# Redesigning a nanobody against a DUF1579 protein

The target is a DUF1579 domain-containing protein from Chitinimonas, or possibly one domain of it.

Target sequence: MSMNEAALAEHRWLARLVGEWAYESECDMGPEQGTGKMSGTEIVRPFGDLWVIGEGSYGSGADSWQSIITLGYHIVDKRFVGTFVANTMTHMWVYSGTLEGDTLTLDAEGPDFHSGKTTQYQDILQIQDSASRTLTSRMLTAEGQWVQIMKASYRRKA

Starting nanobody, numbered sequentially along the chain: QVQLQESGGGLVQAGGSLRLSCAASGRTSMIFIVGWFRQAPGKEREFVAAVFWSVGSTYNADSVKGRFTISRDNAKNTVSLQMNSLKPEDTAVYYCAADFTIDRPVDEFKYWGQGTQVTVSS

In silico complex, binder last:
Amino acid sequence: MSMNEAALAEHRWLARLVGEWAYESECDMGPEQGTGKMSGTEIVRPFGDLWVIGEGSYGSGADSWQSIITLGYHIVDKRFVGTFVANTMTHMWVYSGTLEGDTLTLDAEGPDFHSGKTTQYQDILQIQDSASRTLTSRMLTAEGQWVQIMKASYRRKA
Amino acid sequence: QVQLQESGGGLVQAGGSLRLSCAASGRTSMIFIVGWFRQAPGKEREFVAAVFWSVGSTYNADSVKGRFTISRDNAKNTVSLQMNSLKPEDTAVYYCAADFTIDRPVDEFKYWGQGTQVTVSS
């Protein structure tokens, strides 16, 4: 009897995230306006063969904040799983996700800021190539439409 | 710290228009979302519209869809609410609010303005 589960292709896909990444949030400020970009780093490390853990640091000085993301794949339920926390919020984001090609869609529940009720969110992670990936976040409205709330680009550091 | 200041309120006849502005100052680089809320006498504060600061996406309450348009000017750190086809039930104090996260309830956004009165006469 093995003491460890054997890694599957899904676990090896997550391992492609391992490394050090430069983060920049995207901002549509228009051609004549300045930019309010947020920058940072994320260090993604393996946690055995079945999980990865990402630690992010963003901003500078009094505006800095930090995050921890965990990502795995639950073999029995055949779904990606994980959590996201940040030192600026008390809500823990709990993920359930599916992978199509190089796009991982992580579903989560979270507060709906205008109704006080719970709504659906998606964090959509796309590996573009060995040196780049993106994260897009969207929130489901009461009318059943998705509204994009954030987008970020990550580039692997040399 | 972020400070918010509303302007543009006033008295208008039904069917008319007003444009509210919200000027943000201080640590504005951390802003994630800016919203407009309103409170009529004897009623709870309600959400009107919001803009997600970095991506520019907007979200309107059903009661104002098609009539109100929120927009941003990040270079001037302002958010505007264009209010058209105003009705007497739009009479309220309008508040600008901002937060650096999405996990707070509507009435607990971190930063609030003082409010500006909008009165719509029949």

All structures here are predictions, and the binding outcomes were computed from them rather than measured.

## Step 1: F32V

The nanobody's F32, in CDR1, rested against target I149. Compared with the starting design, the binder carrying F32V showed a predicted loss of affinity. Valine made no stable contact, probably being too short to reach, and binder I102 also lost touch with target F113.

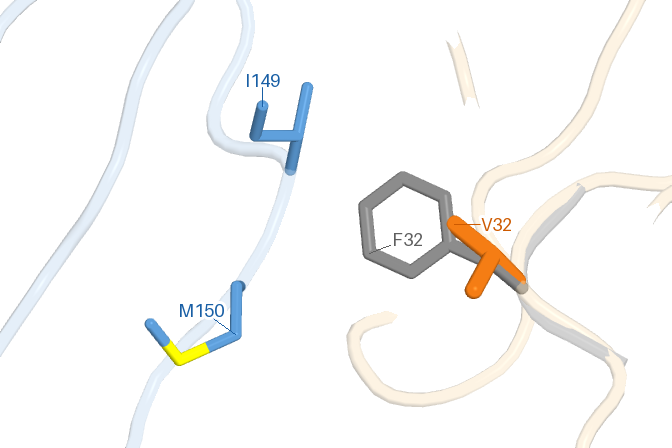
F32V near target I149 and M150, with the old side chain gray, the new one orange and target residues blue. Dashes in these pictures mark polar contacts in a single prediction; the description keeps to bonds found in a majority of the models.

## Step 2: F32Y, F52I, T58S, Y59F

Alongside F32, this step changed three CDR2 residues. F52 touched target F113, V147 and I149, and T58 grazed V147. Y59 lay against target F113, H114, M139 and T141, hydrogen-bonding to H114.

With all four introduced, predicted binding declined. Y32 hydrogen-bonded to the backbone of target I149, but I52 kept only its I149 contact and F59 lost the bond to H114. Thinner packing at 52 may have contributed.

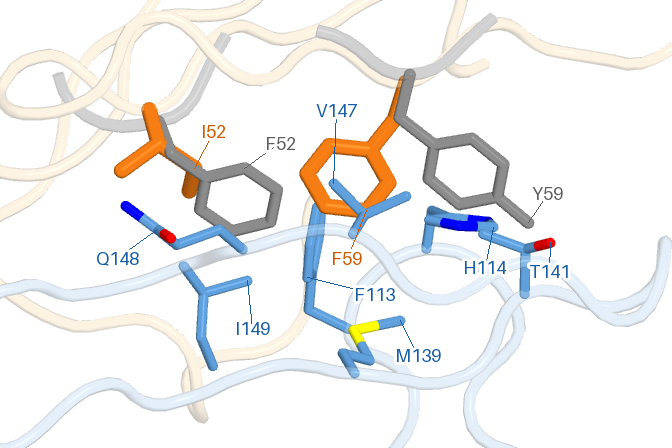
Y59F and F52I near target F113, H114, M139, V147 and I149.

## Step 3: F32I

Isoleucine next replaced the ring touching target I149. The prediction marked this as probably a worse binder. As with valine, that contact vanished, along with the one between binder I102 and target F113. Hydrophobicity alone was apparently not enough.

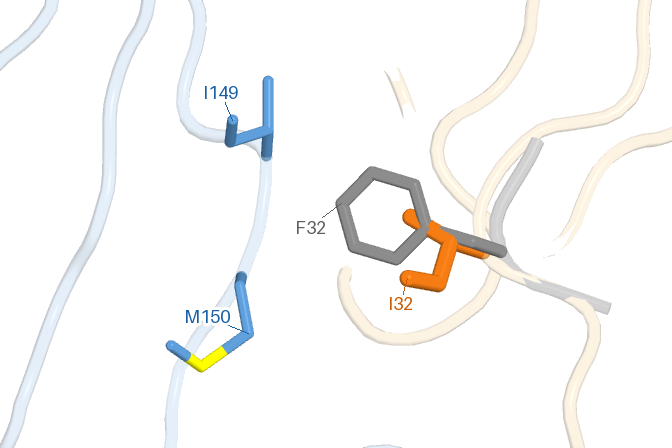
F32I near target I149 and M150.

## Step 4: F32P, I33V, F52L, F100Y

F32 and F52 changed together with CDR1's I33, which touched target F113, and CDR3's F100, which touched target T88. This binder showed a large predicted loss of affinity. It could not be placed reliably on the target, so contacts offer no explanation, though three hydrophobic side chains had shrunk at once.

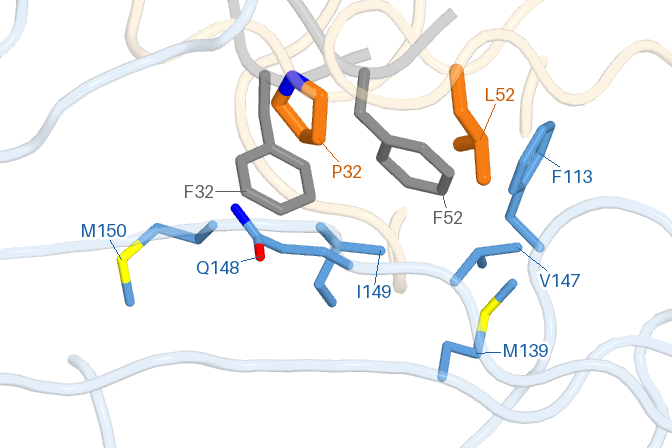
F52L and F32P near target F113, V147, I149 and M150.

## Step 5: F100Y

This replacement added a hydroxyl to the ring beside target T88. When it was introduced alone, predicted binding held steady. Tyrosine kept the contact, suggesting that the site had room for a hydroxyl but little use for one.

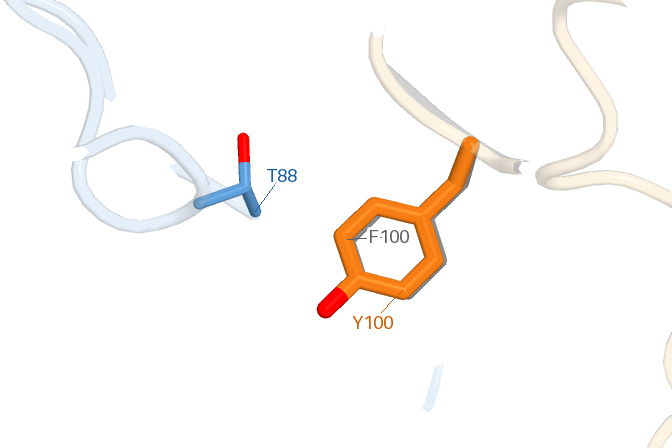
F100Y beside target T88.

## Step 6: F32M

Flexible methionine took the place of the ring against target I149. The result was probably a weaker binder, by prediction. M32 found no lasting partner, binder I102 again left target F113, and two hydrogen bonds disappeared elsewhere. Three non-aromatic replacements had now failed alike, pointing to the ring's shape.

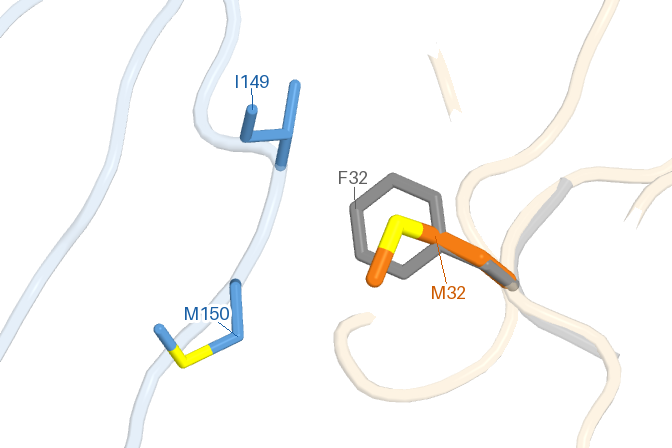
F32M near target I149 and M150.

## Step 7: Y59I

Binder Y59 covered target F113, H114, M139 and T141 and hydrogen-bonded to H114. Compared with the starting design, the binder carrying Y59I showed a predicted gain in affinity and became the running best.

Isoleucine gave up the hydrogen bond but still touched F113 and H114 and added V147, while binder F52 picked up target M139. A compact, branched side chain may fit this largely nonpolar patch better.

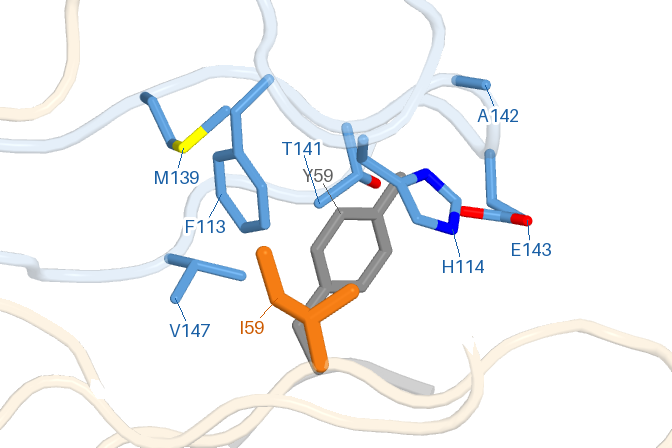
Y59I near target F113, H114, M139, T141 and V147.

## Step 8: I33K, F52L, G56T, T58D

Binder I33 and F52 both touched target F113, and F52 also met M139, V147 and I149. G56 had no regular partner, and T58 only brushed target V147.

When these replacements entered the running best, predicted binding fell sharply, and no dependable complex emerged. Charges beside a nonpolar surface could be costly, but no single cause was isolated.

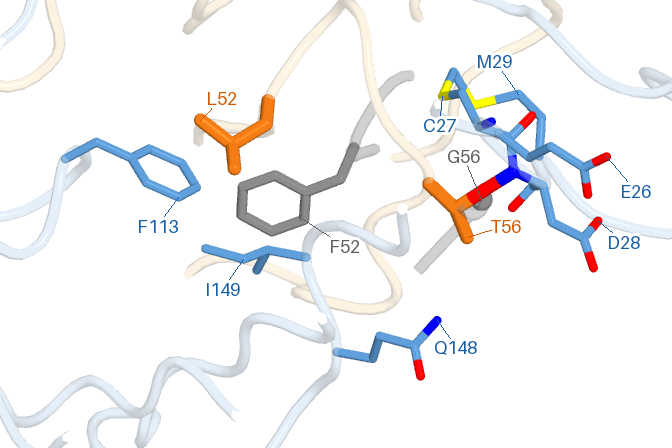
F52L and G56T near target C27, D28, F113 and I149.

## Step 9: S29H, T101I, I102V, F109Y

Binder S29 grazed target M38. In CDR3, T101 grazed target T88 and M89, I102 sat against W93, F113 and Y121, and F109 touched F113.

The prediction suggested a neutral change, and the set was not kept. V102 retained only F113, but I101 settled against T88 and Y109 hydrogen-bonded to the F113 backbone. Gains and losses may have cancelled.

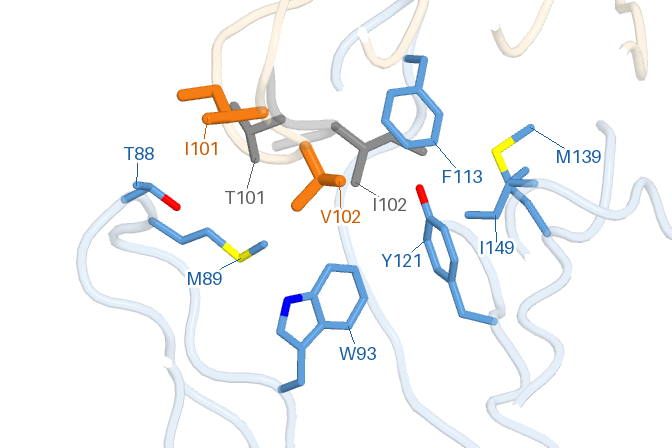
I102V and T101I near target T88, W93, F113 and Y121.

## Step 10: I33Y, V55L, F100Y, V106T

Binder I33 touched target F113, V55 touched I149 and M150, and F100 touched T88. Binder V106 lay against target F113 and H114, with a backbone hydrogen bond to F113.

Against the running best, this variant showed a large predicted loss of affinity and had no trustworthy binding geometry. F100Y had been harmless alone, so suspicion falls mainly on the other three.

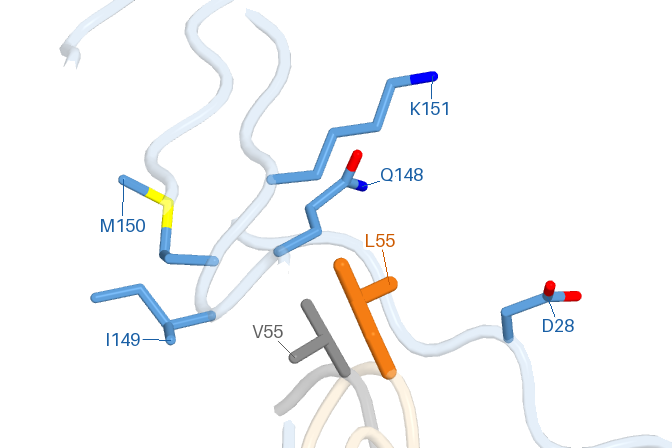
V55L near target Q148, I149 and M150.

## Step 11: S57T

S57, in CDR2, hydrogen-bonded to the backbone of target Q148. When S57T was introduced, predicted binding declined. Threonine kept the bond and added packing on target V147 and Q148, but binder F52 lost target M139 and V147. The extra methyl may have crowded out a more valuable contact.

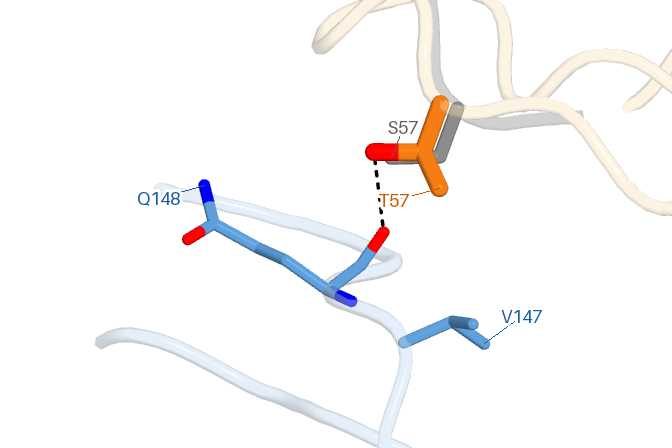
S57T beside target V147 and Q148.

## Step 12: M30R, I59Y, T101N, P105G

Binder M30 touched target D63, and I59 touched F113, H114 and V147. T101 lay lightly on target T88 and M89, as P105 did on F113.

Together, the replacements were predicted to be about neutral and were not kept. R30 and N101 hydrogen-bonded to the target backbone at D63 and T88 respectively, and Y59 regained its bond to H114. The new bonds may have offset the reversal of step 7.

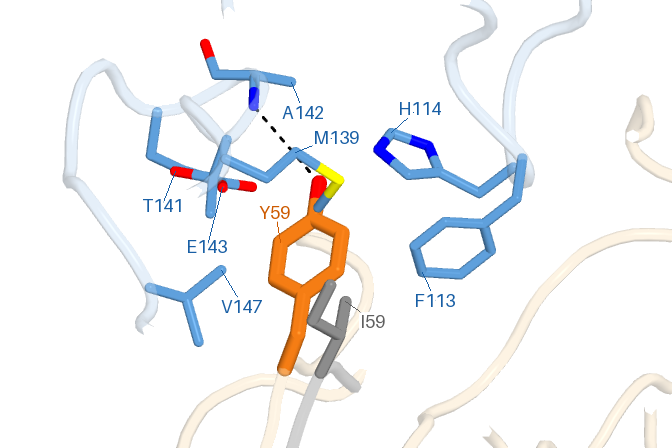
I59Y near target F113, H114, T141 and V147.

## Step 13: F32V

The ring against target I149 was replaced by valine again, now with I59 present. Compared with the running best, this binder showed a predicted loss of affinity. V32 made no stable contact and binder I102 lost target F113 once more, suggesting that F32 also helps position CDR3.

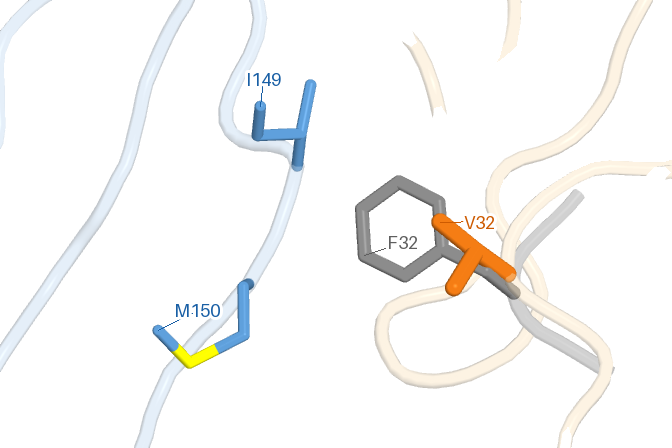
F32V near target I149 and M150.

## Step 14: S54H, V55K, D103M, V106Q

Binder S54 skimmed the target around C27 and D28, while V55 touched I149 and M150. Binder D103 touched target M89 and hydrogen-bonded to the backbone of T90 and H91, and V106 lay against F113 and H114.

With these introduced, predicted binding dropped steeply, leaving no reliable complex to inspect. Swapping two valines for longer, polar residues plausibly disrupted nonpolar packing.

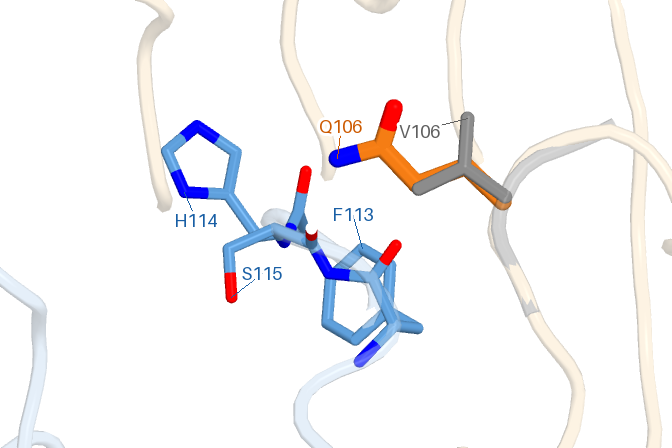
V106Q near target F113, H114 and S115, with the variant laid onto the earlier design's pose.

## Step 15: R27N, I102R, D103S, R104I

Binder R27 formed a salt bridge with target D63. In CDR3, I102 touched target W93, F113 and Y121, D103 held the backbone of T90 and H91, and R104 grazed F113.

The prediction indicated a probably better binder, which became the running best. R102 still lay against W93 and Y121 and added a salt bridge to target D123. N27 hydrogen-bonded to D63, while S103 touched M89 and W93 without the backbone bonds.

Arginine may suit position 102 because its stem can pack against aromatic rings while its tip reaches an acid, though its own share of the gain was not isolated.

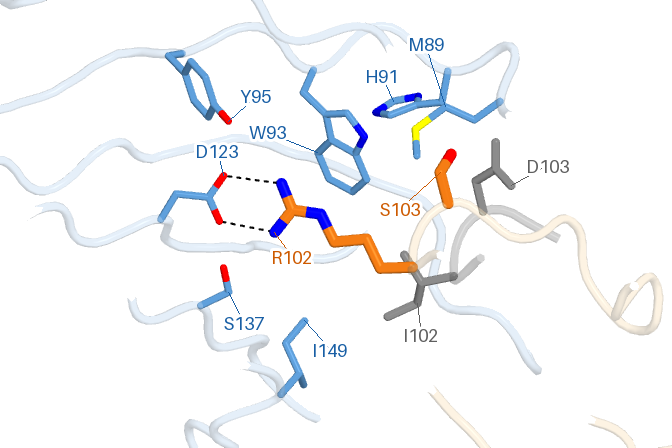
I102R and D103S near target M89, H91, W93 and D123.

## Step 16: T28S

T28, in CDR1, only brushed target T35. Compared with the running best, the binder carrying T28S showed a predicted loss of affinity. Serine made no stable contact, and neighboring N27 let go of target D63. Threonine's branch may help hold the loop in shape.

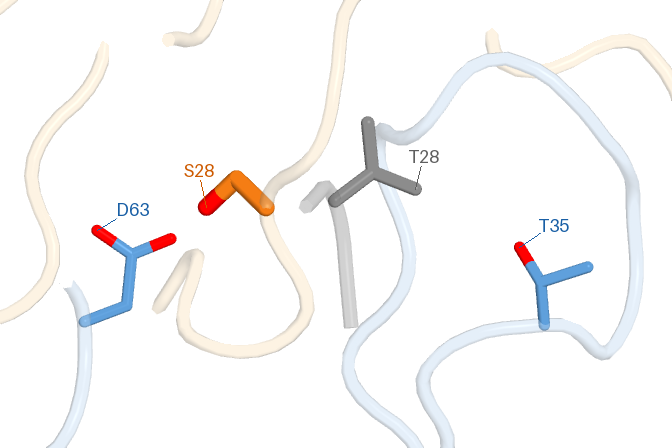
T28S near target T35 and D63.

## Step 17: S103D

Binder S103 rested on target M89 and W93. When aspartate was restored, predicted binding improved, and the replacement was kept. D103 touched M89 and H91 and again hydrogen-bonded to the backbone of T90 and H91, which its carboxylate probably reaches more easily than serine's hydroxyl. Step 15 had apparently gained despite D103S.

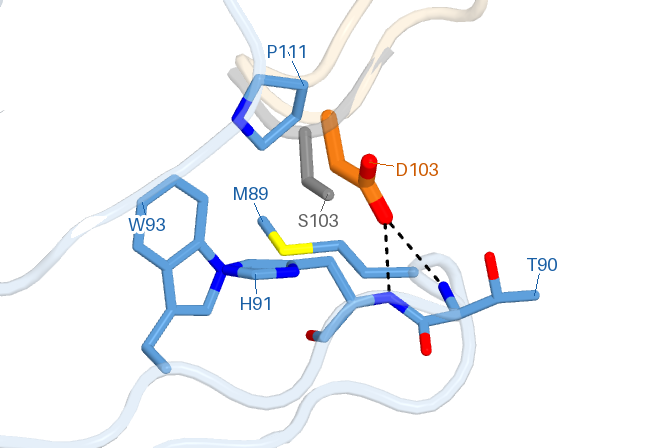
S103D near target M89, T90, H91 and W93.

## What this target wants

The best design carried R27N, Y59I, I102R and R104I, and was predicted to bind far better than the starting nanobody.

Final sequence: QVQLQESGGGLVQAGGSLRLSCAASGNTSMIFIVGWFRQAPGKEREFVAAVFWSVGSTINADSVKGRFTISRDNAKNTVSLQMNSLKPEDTAVYYCAADFTRDIPVDEFKYWGQGTQVTVSS

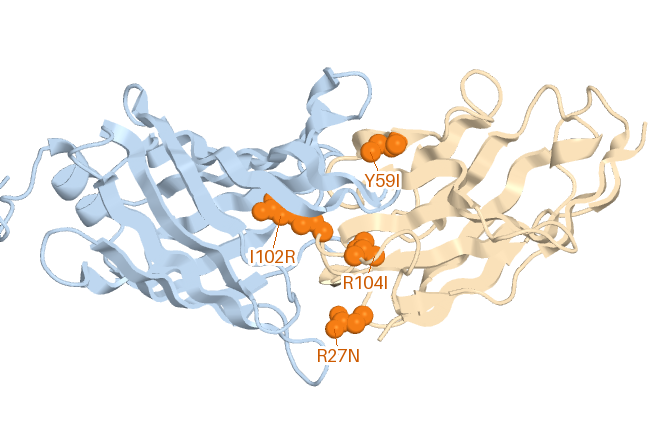
The whole final complex, with the target pale blue, the binder pale orange and side chains that differ from the start shown as orange spheres.

The predictions favor a nonpolar center. Binder I33, F47, A50, I59, I104 and F109 gather around target F113, while F32, F52 and V55 cover I149 and its neighbors. Phenylalanine is preferred at 32, and isoleucine beats tyrosine at 59.

Around that center, they favor well-placed polar groups: aspartate at 103 for the target's T90 and H91 backbone, serine at 57 for the Q148 backbone and, with less direct evidence, arginine at 102 for D123 and asparagine at 27 for D63.

They argue against valine, isoleucine or methionine at 32, adding a methyl at 57 and removing one at 28. Positions 33, 52 and 55 also call for caution: every variant that changed them was predicted to bind worse, although each carried other replacements too.